# Mutating a nanobody against a Nocardioides YdhG-like protein

The target is a YdhG-like domain-containing protein from Nocardioides.

Target sequence: MTEVEAYLETLAQADADIIRGYYTRALELVPEAIPARKYGMAALAYRDRGLVAIVVRAHGFSLCPFGSAPIERAAWLLGGLPTSSGAVRFTADRLIPPAAFDQMVLDSREGIDARLTRS

Starting nanobody, numbered sequentially along its chain: QLQLVESGGGLVQAGGSMRLSCAASGFTGFGVTGWHRQAPGKQRELVAKIFDSFTYYDDSVKGRFTISRDNTKNTVYLQMNSLKVEDTAVYYCAARVFTGGSSYRYWGQGTQVTVSS

In silico complex, binder last:
């Protein structure tokens, strides 16, 4: 059992299903992604760096793309969902729009690739 | 000693079906497992991947190939239906195992799949 499935098994079925849907999409976008634990969160990792993590909070969910730039670039697509440094908050009634999610995952991957090519 | 051994390859006519198996020995369990293939003159490419409840398929095989896993036998399968000549390749099993905060990738020796028209 990976870190991702271990976390999902602690959740209500409806919440786990939402997260599974997003991780399934992330794997389609980044086939090399693997399950991991990053900063205490179950996450998908790419090249040993956090790609995306989604966790349940007291009042919904938090998505972490492991960088502020993916969030800042996607802000126009987020439809006013609350953000902080490093996270987007959403609920079952107000999901992250598909285009915003895709962009944040791809930008997270691009940021990892850029950092790993610097000397 | 940790080993991945593929079986089930061979010659099949286009439109046919074939099932590949990957038996793991010396492993205490699977983390991430998958199938890759390498056609002559091409780079090895990911075909399908499975971990826990998650599966991934390359677009070229979606709807035709099914990956599955039997954790009690430490065996991963690839069911290949509606085979095409372009599916001809050496198919490799791969496994990533997580140990003590690290991960290690292992490859099998490969099994030849040849699809004739």
């Amino acid at each position: 059992m990976t870190e991702v499935e271990a976390y999902l098994e602690t959740l209500a079925q409806a919440d786990a299903d939402i997260i599974r849907g997003y991780y399934t999409r992330a794997l389609e976008l980044v086939p090399e992604a693997i399950p991991a634990r990053k900063y205490g969160m179950a996450a998908l990792a790419y090249r040993d760096r956090g790609l995306v993590a989604i966790v349940v909070r007291a009042h919904g969910f938090s998505l972490c793309p492991f960088g502020s730039a993916p969030i800042e670039r996607a802000a126009w697509l987020l439809g006013g969902l609350p953000t902080s440094s490093g996270a987007v908050r959403f609920t079952a009634d107000r999901l992250i729009p598909p285009a915003a999610f895709d962009q944040m995952v791809l930008d997270s991957r691009e940021g990892i690739d850029a950092r790993l090519t610097r000397s | 000693q940790l080993q991945l051994v593929e079986s089930g390859g061979g010659l099949v006519q286009a439109g046919g079906s074939m099932r590949l198996s990957c038996a793991a020995s010396g492993f205490t369990g699977f983390g991430v497992t998958g199938w890759h293939r390498q056609a002559p003159g091409k780079q090895r490419e990911l075909v399908a991947k499975i971990f826990d409840s998650f599966t991934y398929y390359d677009d070229s095989v979606k709807g035709r190939f099914t990956i599955s896993r039997d954790n009690t036998k430490n065996t991963v399968y690839l069911q290949m239906n509606s085979l095409k000549v372009e599916d001809t390749a050496v198919y490799y099993c791969a496994a990533r195992v997580f140990t003590g905060g690290s991960s290690y990738r292992y490859w099998g020796q490969g099994t030849q799949v040849t699809v004739s028209s």

Every structure and outcome here is a computed prediction, and none comes from measurement.

## Design 1: F54H and R96I

The binder's F54, in CDR2, rests against target helix residues V4, L8, R20, Y23 and L27, while its CDR3 residue R96 touches target I34. What happens with histidine and isoleucine in their places?

Result: The design is predicted to bind far worse, with no reliable placement on the target. The smaller, more polar histidine may suit this largely hydrophobic patch poorly, though R96I could contribute. The starting nanobody remains the baseline.

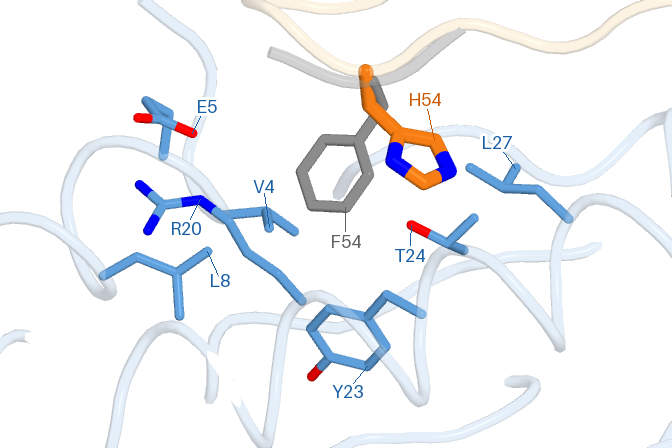
F54H laid onto the earlier pose, with the old side chain gray, the new one orange and target V4, E5, L8, R20, Y23, T24 and L27 blue. The close-ups each come from a single predicted structure, whose polar contacts are dashed; only those that persist from model to model count as bonds in the text.

## Design 2: K49H and D52L

In CDR2, K49 hydrogen-bonds to the backbone of target P31 and A33. Binder D52 bonds to the backbone and side chain of target T2 and lies against the similarly charged E5. How do histidine and leucine compare?

Result: They are predicted to bind far worse, and no dependable complex emerges. Leucine removes a charge repulsion but cannot make aspartate's hydrogen bonds, and histidine may lack lysine's reach.

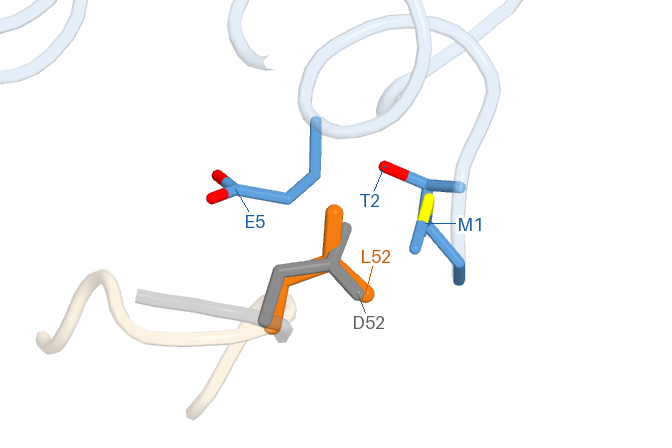
D52L laid onto the earlier pose, beside target M1, T2 and E5.

## Design 3: F51L and S53T

CDR2's F51 sits against target T2, L27 and P35, and its neighbor S53 hydrogen-bonds to target E5 and R20. What follows from replacing the ring with leucine and the serine with threonine?

Result: This pair is predicted to bind far worse, leaving its contacts uncertain. Leucine may underfill the ring's space, or threonine's extra methyl group may crowd the helices.

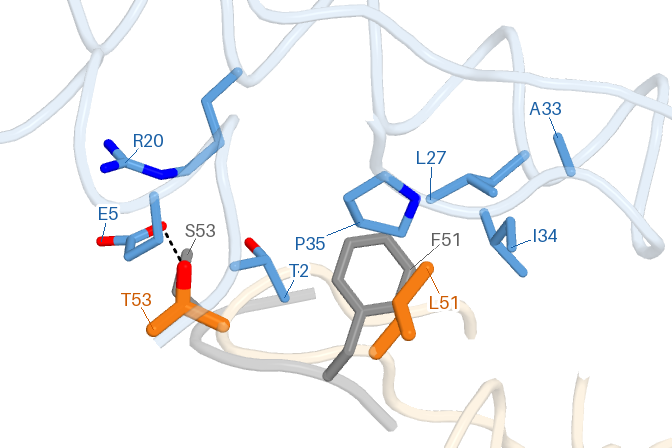
F51L and S53T with target T2, E5, R20, L27 and P35.

## Design 4: G101D and S102K

Neither G101 nor S102 in CDR3 touches the target consistently. Does making them aspartate and lysine matter?

Result: The design is predicted to bind better and becomes the baseline. Neither new residue makes a lasting contact, so contacts do not explain the gain. Replacing glycine might restrict the loop's motion.

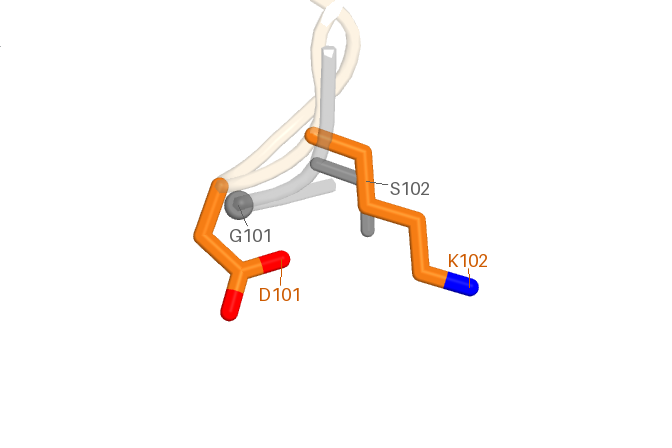
G101D and S102K, with no target residue near enough to draw.

## Design 5: K49W and D52K

Binder K49 bonds to the target backbone at P31 and A33, while binder D52 holds target T2 beside the acidic E5. What do a tryptophan at 49 and a charge reversal at 52 bring?

Result: The nanobody is predicted to bind far worse and cannot be placed with confidence. Any attraction between lysine and E5 seems outweighed, perhaps by lost hydrogen bonds or tryptophan's bulk.

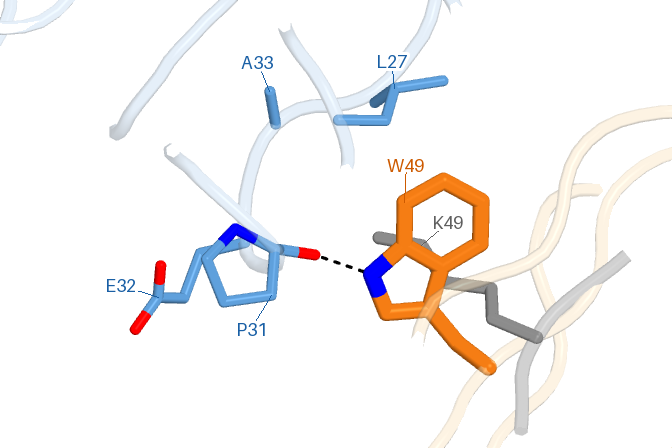
K49W with target L27, P31, E32 and A33.

## Design 6: G29S and F98I

G29 in CDR1 has no stable target contact, whereas F98 in CDR3 lies on the target's strand at I34 and P35. How do serine and isoleucine fare?

Result: Together they are predicted to bind better, and both join the baseline. S29 has no regular partner, and I98 touches P35 alone. A compact hydrophobic side chain appears sufficient here, but the contacts offer no clear reason for the gain.

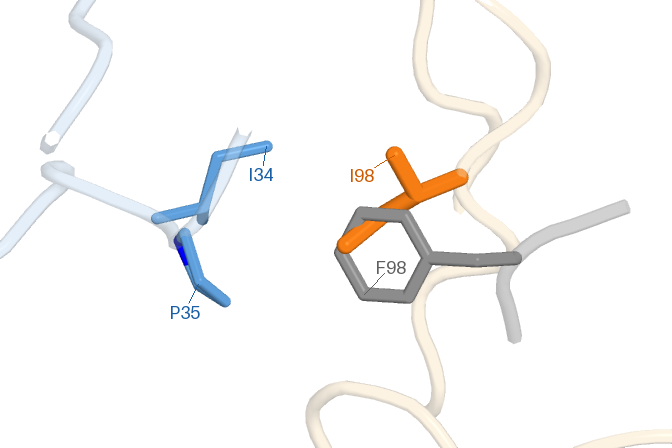
F98I with target I34 and P35.

## Design 7: S53Y and F54T

Binder S53 bonds to target E5 and R20, and binder F54 covers the helical patch around L8 and Y23. What if tyrosine and threonine shift the aromatic ring one position earlier?

Result: The design is predicted to bind far worse, without a trustworthy pose. Tyrosine may be too large for the serine's site, and threonine too small for the patch.

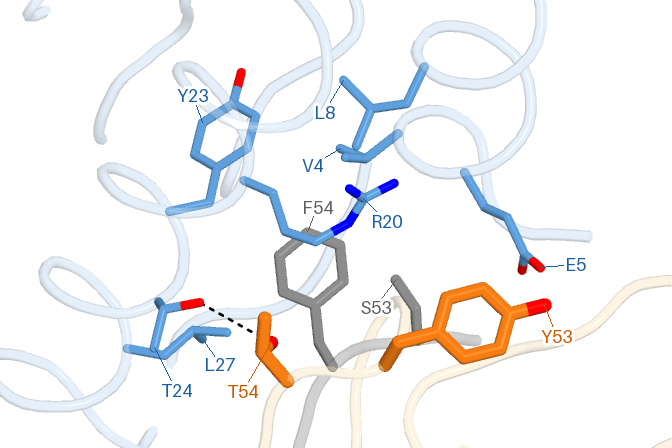
S53Y and F54T with target V4, E5, L8, R20, Y23 and L27.

## Design 8: D52R and S53K

In the baseline, D52 bonds to target T2 and touches M1 and E5, while binder S53 bonds to E5 and R20. How does this surface receive two positive side chains?

Result: Arginine and lysine are predicted to bind far worse, and the arrangement is unresolved. Although both complement E5 in charge, they probably cannot reproduce the bonds of shorter residues, and lysine may repel R20.

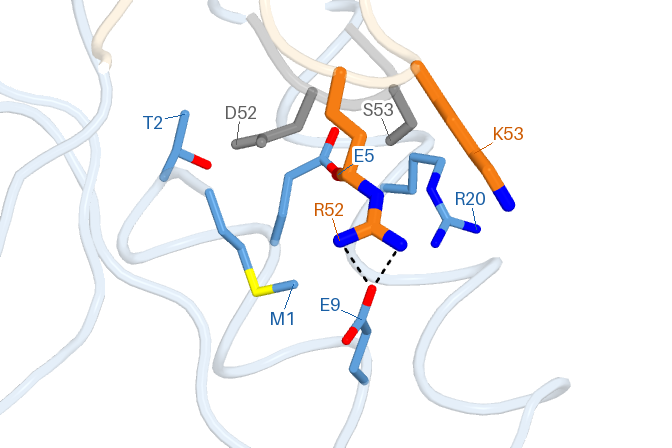
D52R and S53K with target M1, T2, E5, E9 and R20.

## Design 9: T99S and K102S

In CDR3, T99 has no persistent contact, and K102 now grazes target D48. What does serine at both positions do?

Result: This version is predicted to bind worse, so T99 and K102 stay. Neither serine engages the target steadily. Losing a weak attraction to D48 could be responsible, although T99S may also affect the loop.

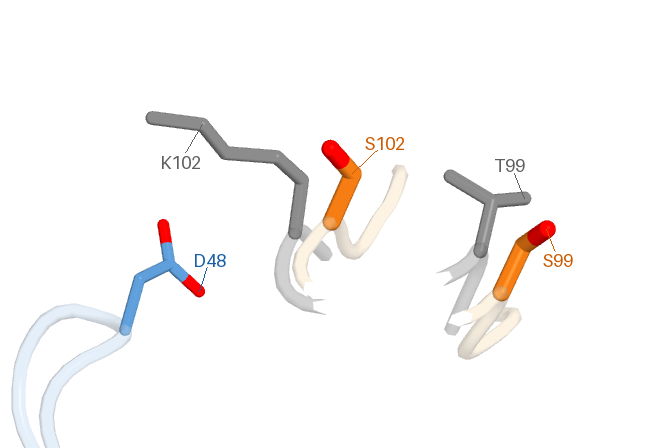
T99S and K102S with target D48.

## Design 10: F51W and D52G

Binder F51 contacts target T2, L27 and P35, and binder D52 bonds to T2 while touching M1 and E5. What comes of enlarging the ring and removing the neighboring side chain?

Result: The design is predicted to bind far worse. W51 keeps the same partners, but G52 only brushes E5 and loses the bonds to T2. That loss is a likely cause, though tryptophan's size may also count.

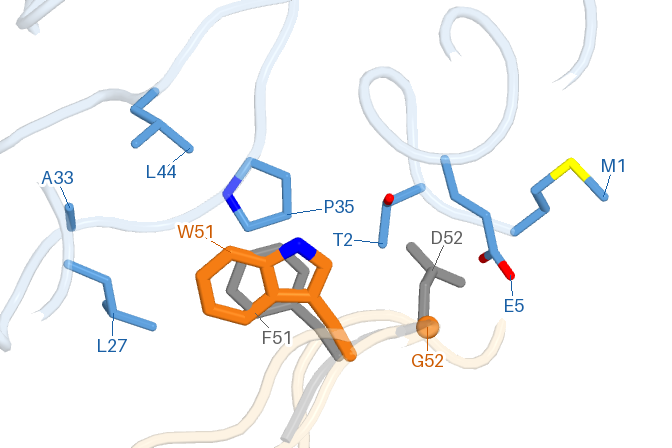
F51W and D52G with target M1, T2, E5, L27 and P35.

## Design 11: F54R and K102N

The binder's F54 nestles among target V4, L8, R20, Y23 and L27, and its K102 skims target D48. How do arginine and asparagine perform there?

Result: They are predicted to bind far worse, with no credible binding geometry. Arginine would bring charge into a mostly nonpolar site beside the positive R20, which plausibly matters more than the peripheral mutation.

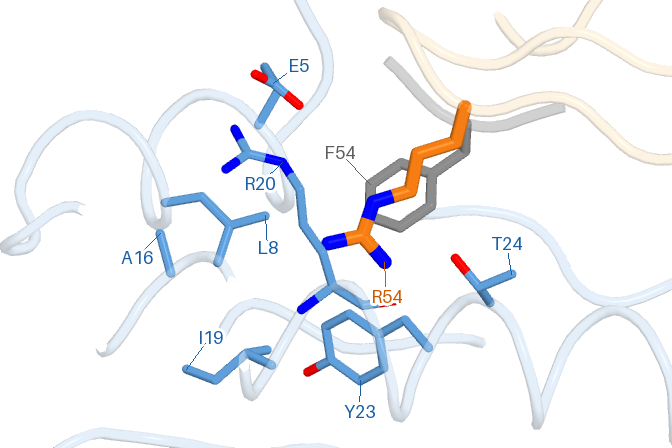
F54R laid onto the earlier pose, among target E5, L8, R20, Y23 and L27.

## Design 12: K49Q and R96M

Binder K49 donates hydrogen bonds to the backbone of target P31 and A33, and binder R96 leans on target I34. What happens when neutral glutamine and methionine replace them?

Result: The pair is predicted to bind far worse, and its contacts cannot be assigned. Methionine should be compatible with I34, which casts suspicion on the shorter, uncharged donor at 49 without isolating it.

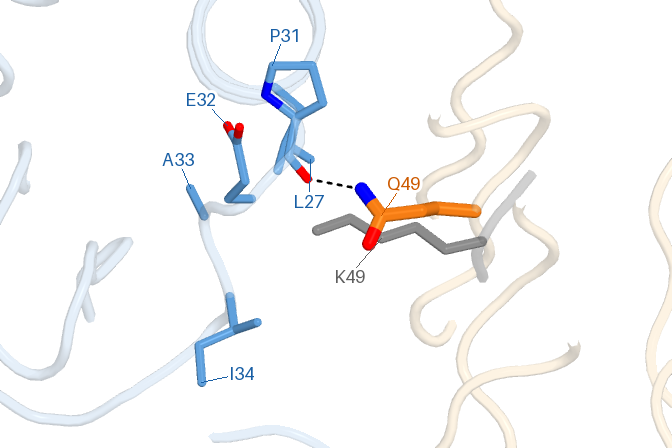
K49Q with target L27, P31, E32, A33 and I34.

## Design 13: S53G and R96T

Binder S53 bonds to target E5 and R20, while binder R96 lies against target I34. What is the effect of shrinking them to glycine and threonine?

Result: The design is predicted to bind worse. G53 barely reaches E5, and T96 only grazes I34. Elsewhere, binder L46 meets target P31 and binder S103 bonds to target D48, apparently too little to offset the lost bonds and packing.

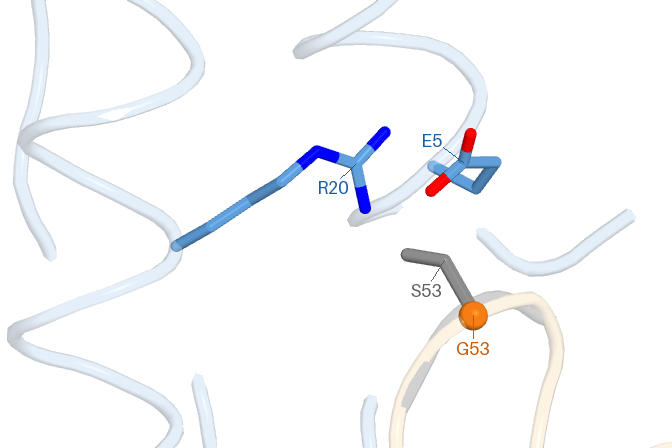
S53G with target E5 and R20.

## Design 14: F51Y and K102F

Binder F51 fits against target T2, L27 and P35, and binder K102 lightly touches target D48. What if the first gains a hydroxyl and the second becomes phenylalanine?

Result: With both mutations, the nanobody is predicted to bind far worse and finds no convincing pose. The hydroxyl may be hard to bury, and phenylalanine would give up any attraction to D48.

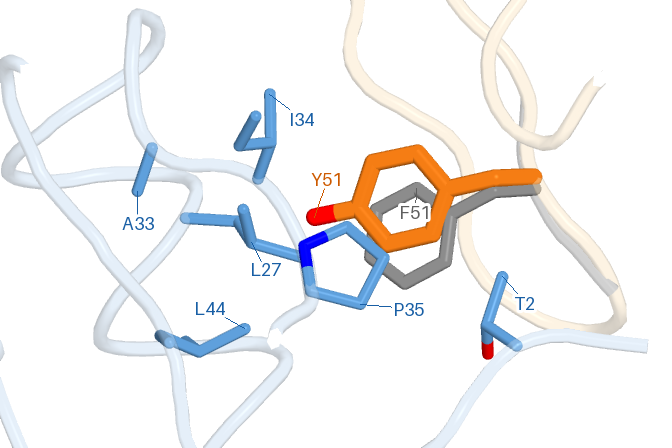
F51Y with target T2, L27, A33, I34, P35 and L44.

## Design 15: G31D and R96Y

G31 in CDR1 makes no sustained contact, and R96 in CDR3 rests on target I34. How do aspartate and tyrosine compare?

Result: The design is predicted to bind far better and becomes the baseline. D31 touches target M1 and hydrogen-bonds to its backbone, while binder D52 lets go of M1. Y96 keeps the I34 contact. Binder L46 and I98 gain contacts with target P31 and I34, respectively, and binder D101 forms a backbone hydrogen bond with target K38. Securing the target's N-terminus and laying a broad ring on I34 may both help.

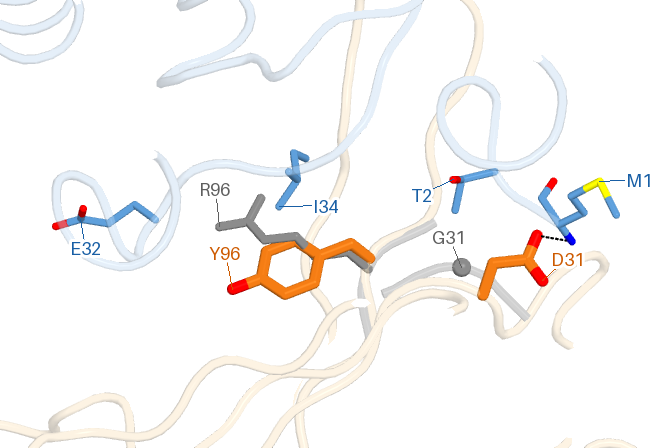
G31D and R96Y with target M1, T2, E32 and I34.

## Design 16: Y96L and K102R

The binder's Y96 covers target I34, and its K102 just reaches target D48. What changes with leucine and arginine?

Result: This design is predicted to bind far worse, although L96 still meets I34 and R102 still brushes D48. Binder D31 loses its hold on target M1, and binder V32 loses contact with I34. The tyrosine may help position CDR1, but an effect of K102R cannot be excluded.

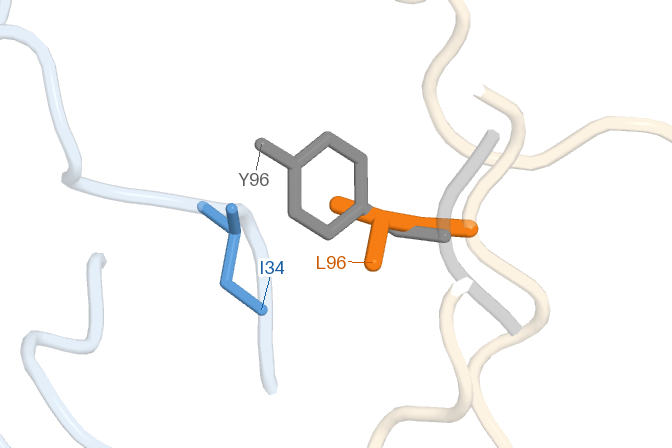
Y96L with target I34.

## Design 17: D52S and Y56H

In CDR2, D52 bonds to the backbone and side chain of target T2, and Y56 lies against target E28 and P31. How do the smaller serine and histidine fare?

Result: They are predicted to bind far worse. S52 still bonds to the T2 side chain and touches E5, but the backbone bond is gone. H56 keeps tyrosine's partners. The missing bond may be the cause, or the smaller ring may pack less well.

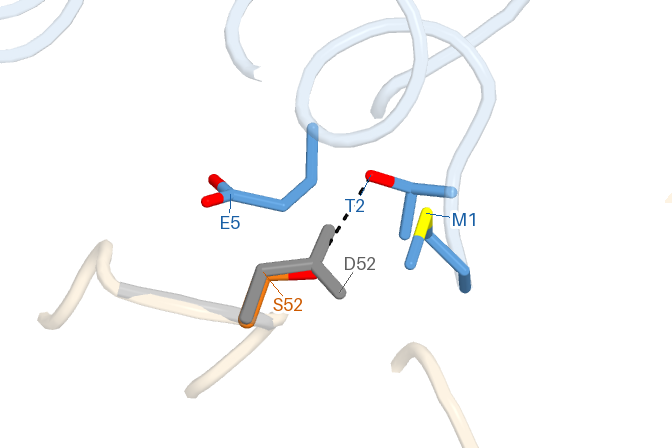
D52S with target M1, T2 and E5.

## Design 18: D52T and F54D

Binder D52 bonds to target T2, and binder F54 contacts target V4, L8, R20, Y23 and L27. What happens with threonine at 52 and aspartate at 54?

Result: The design is predicted to bind far worse and has no well-defined pose. Aspartate could in principle pair with R20, but probably cannot replace the ring's hydrophobic packing. Threonine may also weaken the hold on T2.

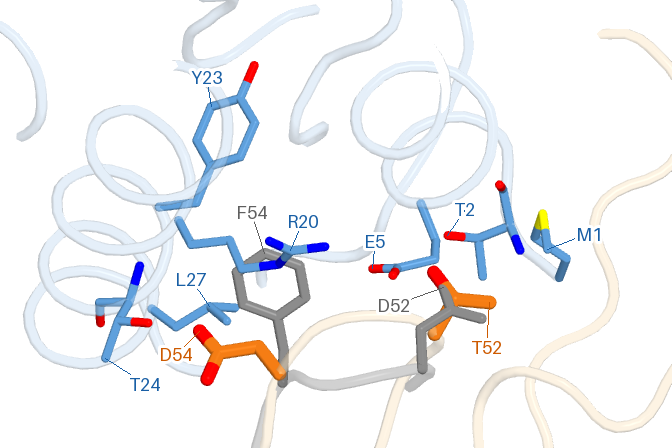
D52T and F54D laid onto the earlier pose, near target M1, T2, E5, R20, Y23 and L27.

## Which design is best overall?

Design 15 is the best, predicted to bind far better than the starting nanobody and with a confidently modelled interface. It carries G29S, G31D, R96Y, F98I, G101D and S102K.

Final sequence: QLQLVESGGGLVQAGGSMRLSCAASGFTSFDVTGWHRQAPGKQRELVAKIFDSFTYYDDSVKGRFTISRDNTKNTVYLQMNSLKVEDTAVYYCAAYVITGDKSYRYWGQGTQVTVSS

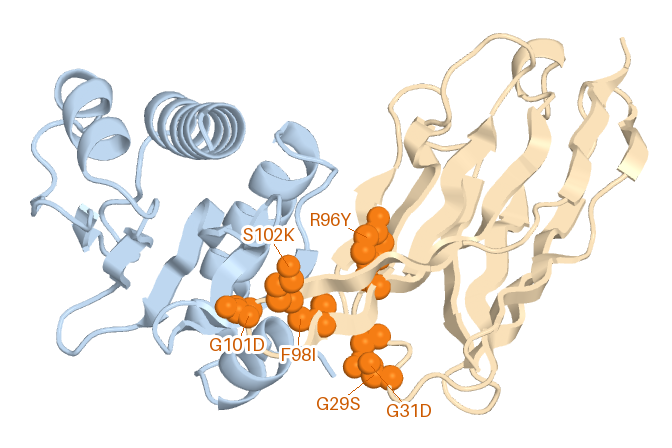
The whole final complex, with the target pale blue, the binder pale orange and side chains that differ from the start as orange spheres.

## What does this target want from a binder?

The predictions favor an intact CDR2 as the core of the interface. Phenylalanine at binder position 54 covers the target's hydrophobic helical patch, another at 51 spans T2, L27 and P35, and tyrosine at 56 meets E28 and P31. Polar binder residues supply hydrogen bonds around these rings: K49 to the backbone of target P31 and A33, D52 to T2, and the small S53 to R20.

Around that core, the predictions favor aspartate at binder position 31 to reach target M1, with V32, tyrosine at 96 and isoleucine at 98 over the target's I34 and P35 strand. At the edges, the binder's D101, K102 and S103 offer polar groups near target K38 and D48, and its framework K62 forms a salt bridge with target E28.

The predictions argue against polar or charged replacements for binder F54, reshaping F51, replacing K49, adding bulk at 53, or exchanging D52 merely because it sits near the target's acidic E5. Since every design changes two residues, these single-position preferences remain inferences. All the predicted gains come from changing CDR1 and CDR3 while preserving CDR2.